Engineer: The target is protein-tyrosine-phosphatase MKP1 from Arabidopsis thaliana: ECSKVADHIYVGGDAVAKDKSILKNNGITHILNCVGFICPEYFKSDFCYRSLWLQDSPSEDITSILYDVFDYFEDVREQSGRIFVHCCQGVSRSTSLVIAYLMWREGQSFDDAFQYVKSARGIADPNMGFACQLLQCQKRVHA

The starting antibody Fv, with heavy (HC) and light (LC) chains each numbered sequentially, is: VH: EVQLVESGGGLVQPGRSLRLSCTASGFTFSRAWMDWVRQAPGKGLEWVAEIRSSKESYATYYAESVKGRFTISRDDSKSIVYLQMNSLRTEDTALYYCARLFYNEWYMDVWGKGTTVTVSS VL: DIQMTQSPSSVSASVGDRVTITCRASQSVSSYLNWYQQKPGKAPKLLIYYASNLQSGVPSRFSGSGSGTDFTLTISSLQPEDFASYFCQQGYSTPLTFGGGTKVEME

A model of the two together, with the target as the first chain:
């Protein structure tokens, strides 16, 4: 399923990432592929892609890339684009990046941003390591 | 004023090469995607090639009819996009337009006046 | 590739007439359908983008509608400067493709 989690941000899994009609019907212009080592850029000529290589592991460090991801989300917003953020199932990796963005952009606590994303995408479930990392960086992203 | 001006067209024999240029002004060229579109005499429009900005690593895409023979390139410091046309065929005869592509909705909002390429013995 | 079929290929009309041009895609293009005007010896000029959005500086007598496979460009009251050829173009999938055009000419 393709979930709208912010005005310009959509989240889903690989099933949506390989379905051009769902992506185009939602006005997607940019795709952030969190799992570049697993999922290819299915429609290279039709969208702007950026790939990350994140494992769904509590030991995977996502905090080191957050400001690059935020800059990318902001660049898409400033161009009036719509970005589809995906991993394999749209549960942990992609949702964690969006939660972090809402914490930074909207000043939300981790809990509030998580509940917001979960209300839009009920299967959202960051792994424990990602959740801990986002809680630990909350003061930094709110600064 | 936003403007695109093509040049480099002419009469050439089949099998020969020609290089088109498109000079841009009035907008931030380095962030724009640029396309070539051609129109054969009395015919419709045919998309030929596209080059994207540095943010997309200058990715290039080609119509199947020209792939392997044509090369699109750009020089952001001069605000010029090029189309190198090799192994020209009579069916490449057309008026060649340079256009700026707006990728959110995939339309061409700025076009040049075109430059004519005639491939004939 | 997505084929775009325009009809009619030409229409004879008088100033003040309502002119309707249609464009059909061989598969759904969602709303990624753009319209251009081309006068003899001139480059195409964008009129409508994303099916129904009027480009800046284009008179309000032009309008676009449709989604999926069937699209319409309407000129509500034809003016002398509107005698030209009109092309649709799909932006859904590369390669970008154009309709064959519709020539609007003076009756």
């Amino acid at each position: 399923e393709c979930s709208k989690v912010a005005d310009h941000i959509y989240v889903g899994g690989d099933a949506v990432a390989k379905d051009k009609s769902i992506l185009k019907n939602n006005g997607i212009t940019h795709i952030l592929n969190c799992v570049g080592f697993i999922c290819p850029e299915y429609f290279k000529s039709d969208f702007c892609y950026r790939s990350l290589w994140l494992q769904d592991s509590p030991s995977e460090d996502i905090t080191s890339i957050l400001y690059d991801v935020f800059d990318y989300f902001e660049d898409v917003r400033e161009q009036s684009g719509r970005i589809f953020v995906h991993c394999c199932q749209g549960v942990s990796r992609s949702t964690s990046l969006v939660i972090a963005y809402l914490m930074w952009r909207e000043g939300q606590s981790f809990d509030d941003a998580f509940q917001y994303v979960k209300s839009a995408r009920g299967i959202a479930d960051p792994n424990m390591g990602f959740a801990c990392q986002l809680l630990q960086c909350q003061k930094r992203v709110h600064a | 004023e936003v403007q695109l001006v093509e040049s480099g067209g002419g009469l050439v024999q089949p099998g020969r090469s020609l290089r088109l240029s498109c000079t841009a002004s009035g907008f931030t060229f380095s962030r724009a995607w640029m396309d070539w579109v051609r129109q054969a005499p009395g015919k419709g429009l045919e998309w030929v090639a596209e080059i994207r900005s540095s943010k997309e690593s200058y990715a290039t895409y080609y119509a199947e009819s020209v792939k392997g023979r044509f090369t699109i390139s750009r020089d952001d410091s001069k605000s010029i996009v090029y189309l190198q046309m090799n192994s020209l065929r009579t069916e490449d005869t057309a008026l060649y337009y340079c256009a700026r592509l707006f990728y959110n909705e995939w339309y061409m909002d700025v076009w040049g006046k075109g430059t004519t390429v005639t491939v004939s013995s | 590739d997505i084929q775009m079929t325009q009809s009619p290929s030409s229409v004879s009309a008088s100033v003040g007439d309502r002119v309707t041009i249609t464009c059909r895609a061989s598969q759904s293009v969602s709303s990624y359908l753009n319209w251009y005007q081309q006068k003899p010896g001139k480059a195409p000029k964008l009129l409508i983008y994303y099916a129904s959005n009027l480009q800046s500086g284009v008179p309000s007598r032009f309008s676009g509608s449709g989604s999926g496979t069937d699209f319409t460009l309407t000129i509500s009251s034809l003016q002398p400067e509107d005698f030209a050829s009109y092309f649709c173009q799909q932006g859904y999938s590369t390669p970008l493709t154009f309709g064959g055009g519709t020539k609007v000419e003076m009756e």

Analyst: All structures and outcomes here are computed predictions, untested by experiment.

Engineer: What happens with LC Tyr92Glu and Ser93Arg?

Analyst: LC Tyr92 lies against target Lys20 and Lys24 and hydrogen-bonds with Ser21 and Lys24, while LC Ser93 bonds to target Lys20. The candidate comes out far behind the start in the prediction, with no reliable placement on MKP1. Losing the ring and putting arginine beside a lysine could both hurt, but their effects cannot be separated.

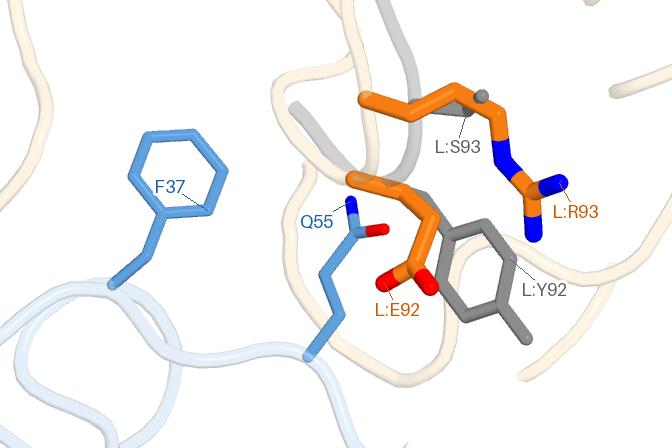
LC Tyr92Glu and Ser93Arg near target Phe37 and Gln55, with the old binder overlaid on the new pose, old side chains gray, new ones orange and target residues blue. In every panel, a dashed line is a polar contact in that particular model; the text follows the consensus of the predictions, so the two can differ.

Engineer: And HC Leu101Tyr?

Analyst: This CDR-H3 leucine has no stable contact with MKP1. The prediction puts the candidate behind the start. Tyrosine makes no contact either, but HC Trp106 moves from target Asp46 to Lys24 and Thr29, LC Tyr92 leaves target Lys20, and the LC Gly91 backbone gains a bond to target Lys24. The larger ring probably displaces its neighbours.

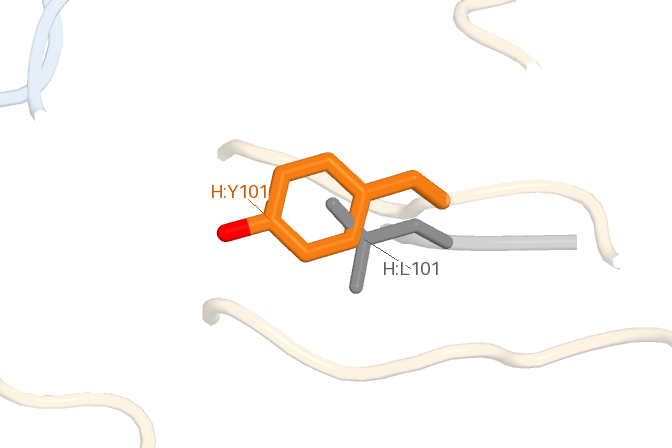
HC Leu101Tyr, with no target residue close enough to draw.

Engineer: How about HC Trp106Lys with LC Ser30Gln and Tyr92Ile?

Analyst: HC Trp106 rests on target Asp46, LC Ser30 hydrogen-bonds to target Asn25, and LC Tyr92 covers target Lys20 and Lys24. This comes out far behind the start, and its docking is uncertain. Removing two aromatic surfaces is a plausible cause, though no single mutation can be blamed.

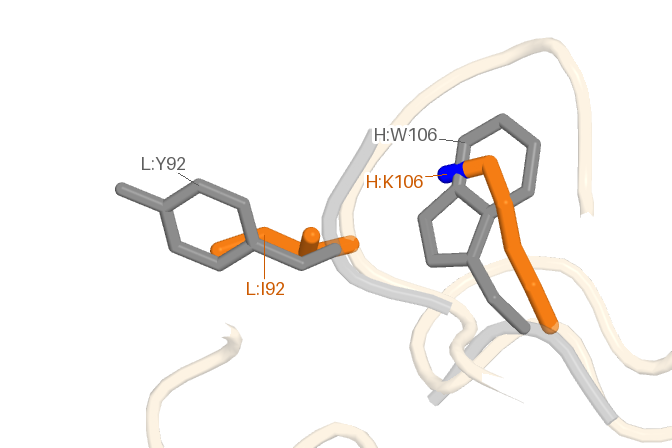
LC Tyr92Ile and HC Trp106Lys, with the old binder overlaid on the new pose and no target residue nearby.

Engineer: What about HC Glu56Asp with LC Val29Ile and Ser31Asn?

Analyst: HC Glu56, in CDR-H2, leans on target Cys48, while the two CDR-L1 residues have no regular partner. The candidate is about level with the start, which stays the best design so far. The shorter aspartate only grazes Cys48, and the LC mutations add no contacts, so these modest changes seem tolerated.

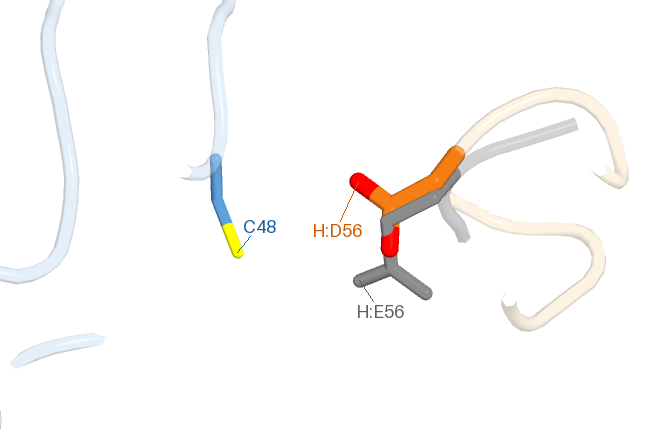
HC Glu56Asp beside target Cys48.

Engineer: Suppose HC Glu56Asp comes with HC Ala32Ser and Ser53Asn.

Analyst: Of the old residues, only HC Glu56 touches the target, at Cys48. This candidate comes out ahead in the prediction, and all three mutations carry forward. Aspartate sits against Cys48, while HC Ser32 and Asn53 stay off the target. Their polar groups might help shape CDR-H1 and CDR-H2, but the contacts do not explain the gain.

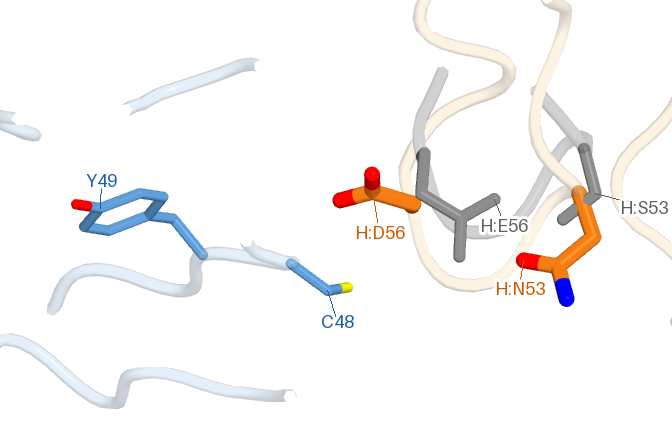
HC Glu56Asp and Ser53Asn with target Cys48 and Tyr49.

Engineer: What does HC Glu105Asp do on that background?

Analyst: HC Glu105, in CDR-H3, has no lasting target contact. The candidate falls far behind the best design so far. Aspartate keeps the charge and likewise finds no partner on MKP1. Perhaps the loop needs glutamate's extra reach to hold its shape.

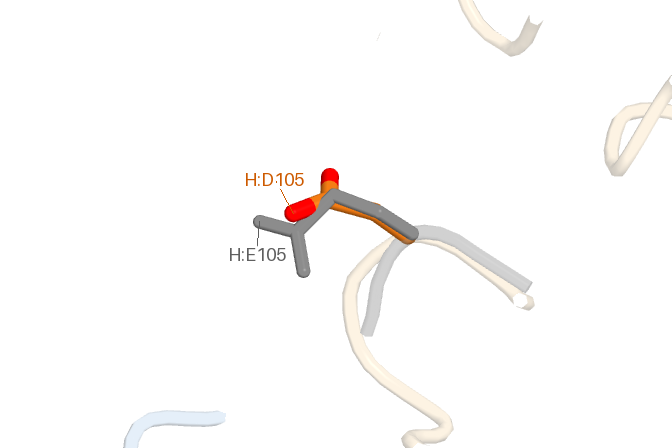
HC Glu105Asp, with no target residue in drawing range.

Engineer: And HC Arg31Gly, Asp56Tyr and Ala59Tyr together?

Analyst: HC Arg31 forms a salt bridge with target Asp75 in the starting design but now has no stable partner. HC Ala59 has none either, and HC Asp56 touches target Cys48. The prediction leaves this candidate far behind, without a dependable pose. A bulky ring at HC 56 may crowd the surface near Cys48, although that mutation is not isolated.

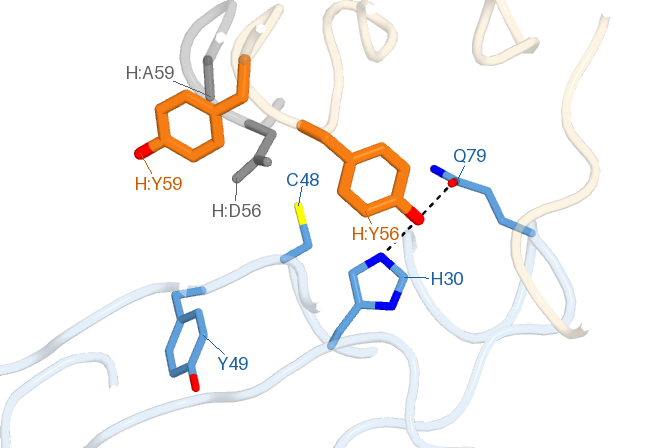
HC Asp56Tyr and Ala59Tyr with target His30, Cys48, Tyr49 and Gln79.

Engineer: What about the reversal HC Asp56Glu alone?

Analyst: The aspartate rests against target Cys48. The result is about even, so the best design so far stands. Glutamate keeps that contact, HC Tyr103 also reaches Cys48, and LC Tyr92 regains its bond to the target Ser21 backbone, while HC Tyr61 loses target Lys44. Either acid seems to serve, which points to HC Ala32Ser, Ser53Asn or both for the earlier gain.

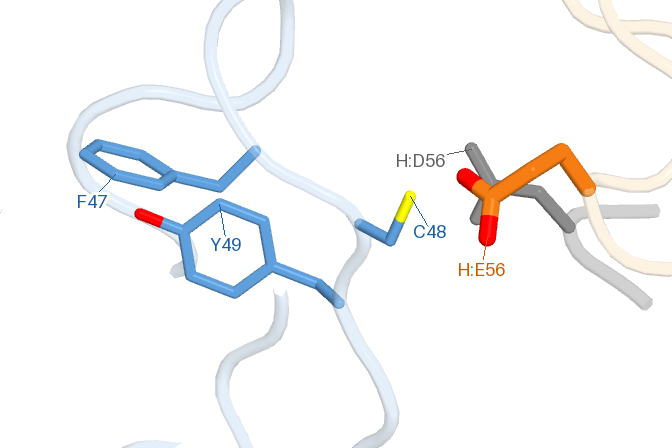
HC Asp56Glu with target Phe47, Cys48 and Tyr49.

Engineer: And HC Asp56Glu paired with HC Arg31Tyr?

Analyst: HC Asp56 meets target Cys48, and HC Arg31 has no settled contact. This pair comes out behind. Glutamate still meets Cys48, and tyrosine finds no partner. Since the reversal alone is neutral, the tyrosine is the likely cost, for reasons the contacts do not show.

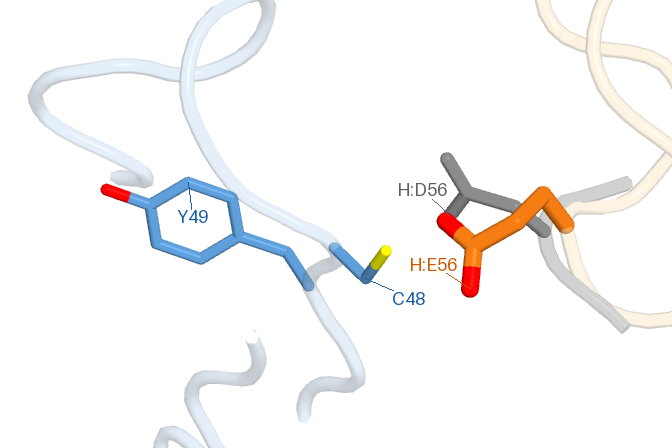
HC Asp56Glu beside target Cys48 and Tyr49.

Engineer: How do HC Asp56Glu, Ala59Tyr and Asn104His fare?

Analyst: HC Asp56 touches target Cys48, and HC Ala59 is uninvolved. HC Asn104, in CDR-H3, lies on target Thr29 and hydrogen-bonds to the backbones of Gln79 and Ser80. The candidate comes out ahead and becomes the best design so far.

Histidine keeps the Thr29 contact and the Gln79 bond, and now lies against Ser80. HC Glu56 stays on target Cys48, HC Tyr59 has no firm contact, and the LC Tyr92 backbone loses its bond to target Lys24. A ring that can both pack and hydrogen-bond may suit this polar patch, but HC Tyr59 could share the credit.

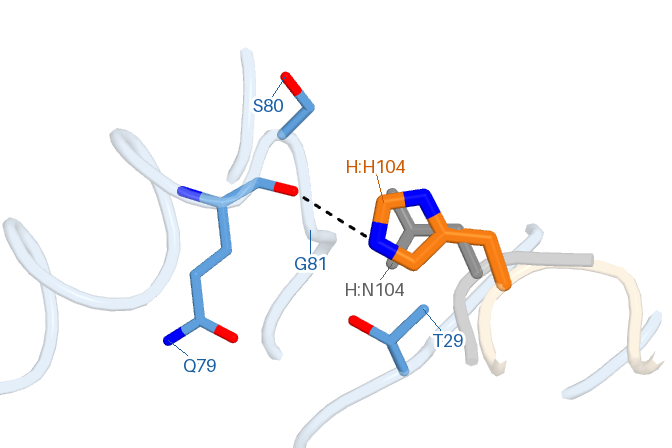
HC Asn104His with target Thr29, Gln79, Ser80 and Gly81.

Engineer: What comes of HC Arg31Gly and Ser54Lys?

Analyst: Neither old residue consistently touches MKP1. The prediction is essentially unchanged, and the pair is not kept. The new residues make no stable contact either, suggesting that the arginine is dispensable here.

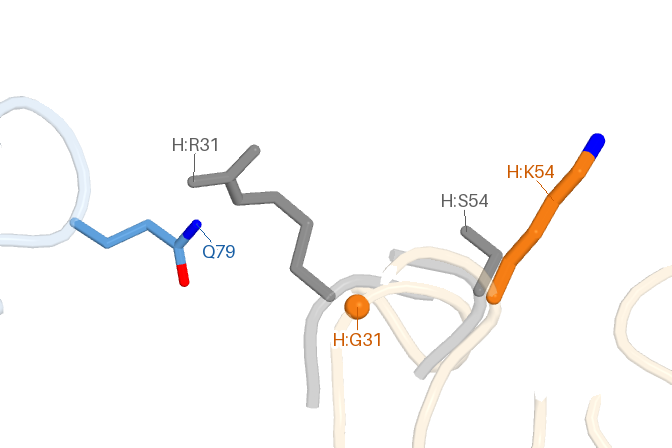
HC Arg31Gly and Ser54Lys with target Gln79.

Engineer: What about HC Tyr59Ala and His104Asn with LC Gly91Ala?

Analyst: HC Tyr59 has no firm partner, HC His104 engages target Thr29, Gln79 and Ser80, and LC Gly91 just brushes target Lys24. This lands far behind, with no trustworthy pose. It differs from the candidate carrying HC Asp56Glu alone only by LC Gly91Ala, so the alanine probably accounts for the lost pose. CDR-L3 may lack room for a methyl group there, or need glycine's backbone freedom.

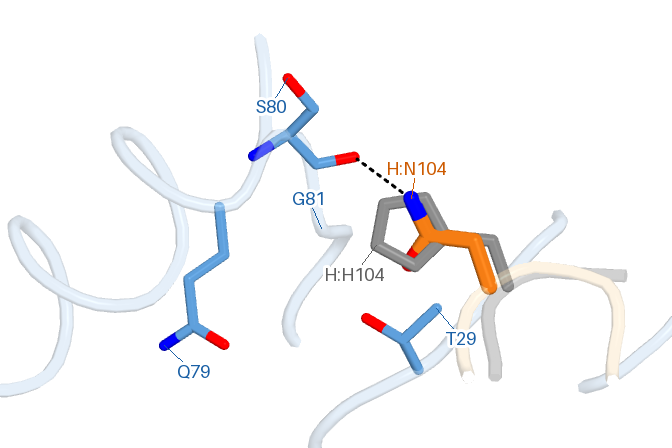
HC His104Asn with target Thr29, Gln79, Ser80 and Gly81.

Engineer: And HC Arg31Gly, His104Asn and Glu105Tyr?

Analyst: Only the histidine holds onto the target, at Thr29, Gln79 and Ser80. The candidate comes out far behind in the prediction. Asparagine recovers its earlier contacts, and the other new residues make none. HC Tyr103 gains packing against target Gln79, while HC Arg52 loses a bond to the target Lys44 backbone. Because HC Gly31 and Asn104 are tolerated in other candidates, suspicion falls on replacing HC Glu105, in keeping with the aspartate result.

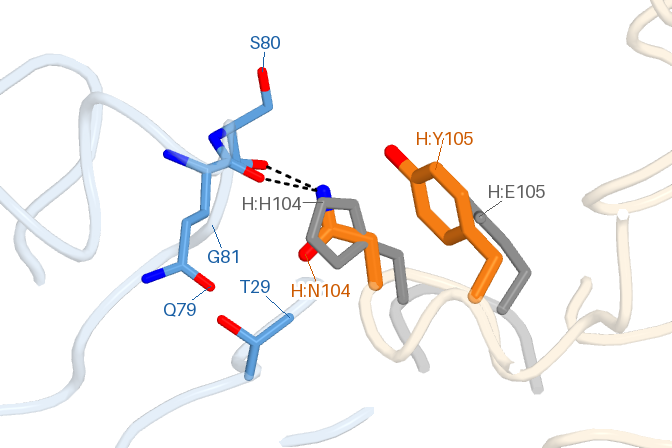
HC His104Asn and Glu105Tyr with target Thr29, Gln79, Ser80 and Gly81.

Engineer: How about HC Ser57Tyr, Tyr61Trp and Glu64Asp?

Analyst: HC Tyr61, a framework residue, rests on target Ser45, and the other two lack stable contacts. This comes out slightly ahead, and all three mutations are kept. Tryptophan spans target Lys44 and Ser45, HC Tyr57 skims target Arg50, and HC Asp64 stays clear. The broader ring may cover this helical stretch better, though the small gain belongs to the group.

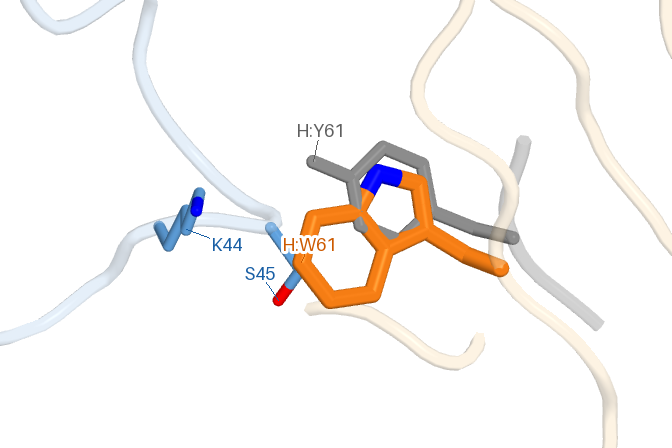
HC Tyr61Trp with target Lys44 and Ser45.

Engineer: What happens with HC Arg31Gly and Ser54Lys plus LC Asn53Glu?

Analyst: None of these, including LC Asn53 in CDR-L2, has a persistent target contact. The candidate is about level with the best design so far and is not adopted. No contacts appear, so the altered charges probably lie too far from a partner to matter.

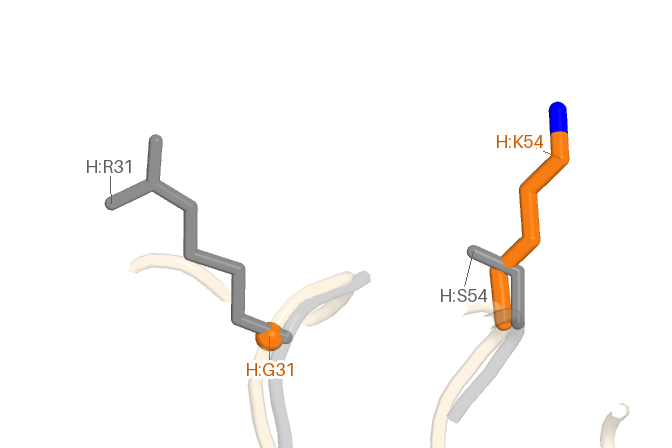
HC Arg31Gly and Ser54Lys, with no target residue near enough to show.

Engineer: Which design is best overall?

Analyst: It carries HC Ala32Ser, Ser53Asn, Ser57Tyr, Ala59Tyr, Tyr61Trp, Glu64Asp and Asn104His, with the LC unchanged. It comes out far ahead of the start, with a confidently predicted interface. Its sequence is: VH: EVQLVESGGGLVQPGRSLRLSCTASGFTFSRSWMDWVRQAPGKGLEWVAEIRNSKEYYYTWYADSVKGRFTISRDDSKSIVYLQMNSLRTEDTALYYCARLFYHEWYMDVWGKGTTVTVSS VL: DIQMTQSPSSVSASVGDRVTITCRASQSVSSYLNWYQQKPGKAPKLLIYYASNLQSGVPSRFSGSGSGTDFTLTISSLQPEDFASYFCQQGYSTPLTFGGGTKVEME

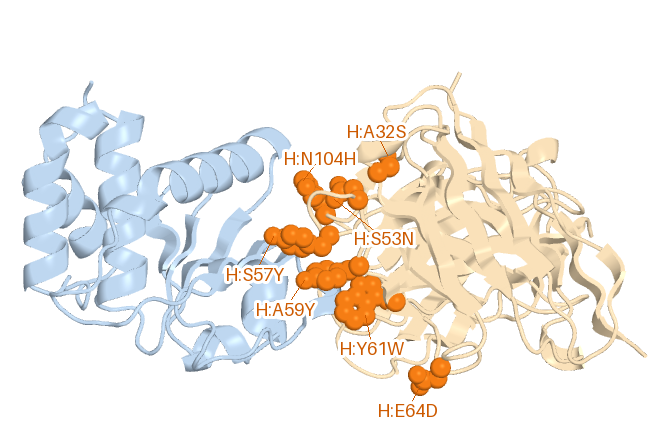
The final complex, with MKP1 pale blue, the binder pale orange and side chains that differ from the start as orange spheres.

Engineer: What does this target want from a binder?

Analyst: The predictions favor aromatic rings laid over a largely polar surface, supported by hydrogen bonds. LC Tyr32 and Tyr92 cover target Lys24, with the latter also on Lys20, where lysine's long hydrocarbon stem suits a ring. Small hydroxyl residues surround them: LC Ser30 bonds to target Asn25, LC Ser93 to target Lys20, and LC Thr94 to target Ser45 and Asp46.

HC Arg52 donates hydrogen bonds to the target backbone at Lys44, Ser45 and Phe47. HC Trp61 covers target Lys44 and Ser45, and in the final model HC Tyr59 also lies against Lys44 and bonds to it. HC Trp106 rests on target Asp46. Target Cys48 is met by HC Trp33, HC Tyr103 and either acid at HC 56. HC Tyr103 and His104 offer polar rings to target Thr29 and Gln79, and HC Lys55 supplies a positive charge for target Asp75.

The predictions also favor keeping HC Glu105 and LC Gly91 and avoiding tyrosine at HC 31 and 101, although these positions make little or no direct contact. Replacing LC Tyr92 or HC Trp106, or putting tyrosine at HC 56, looks risky too, but that evidence comes only from combined mutations.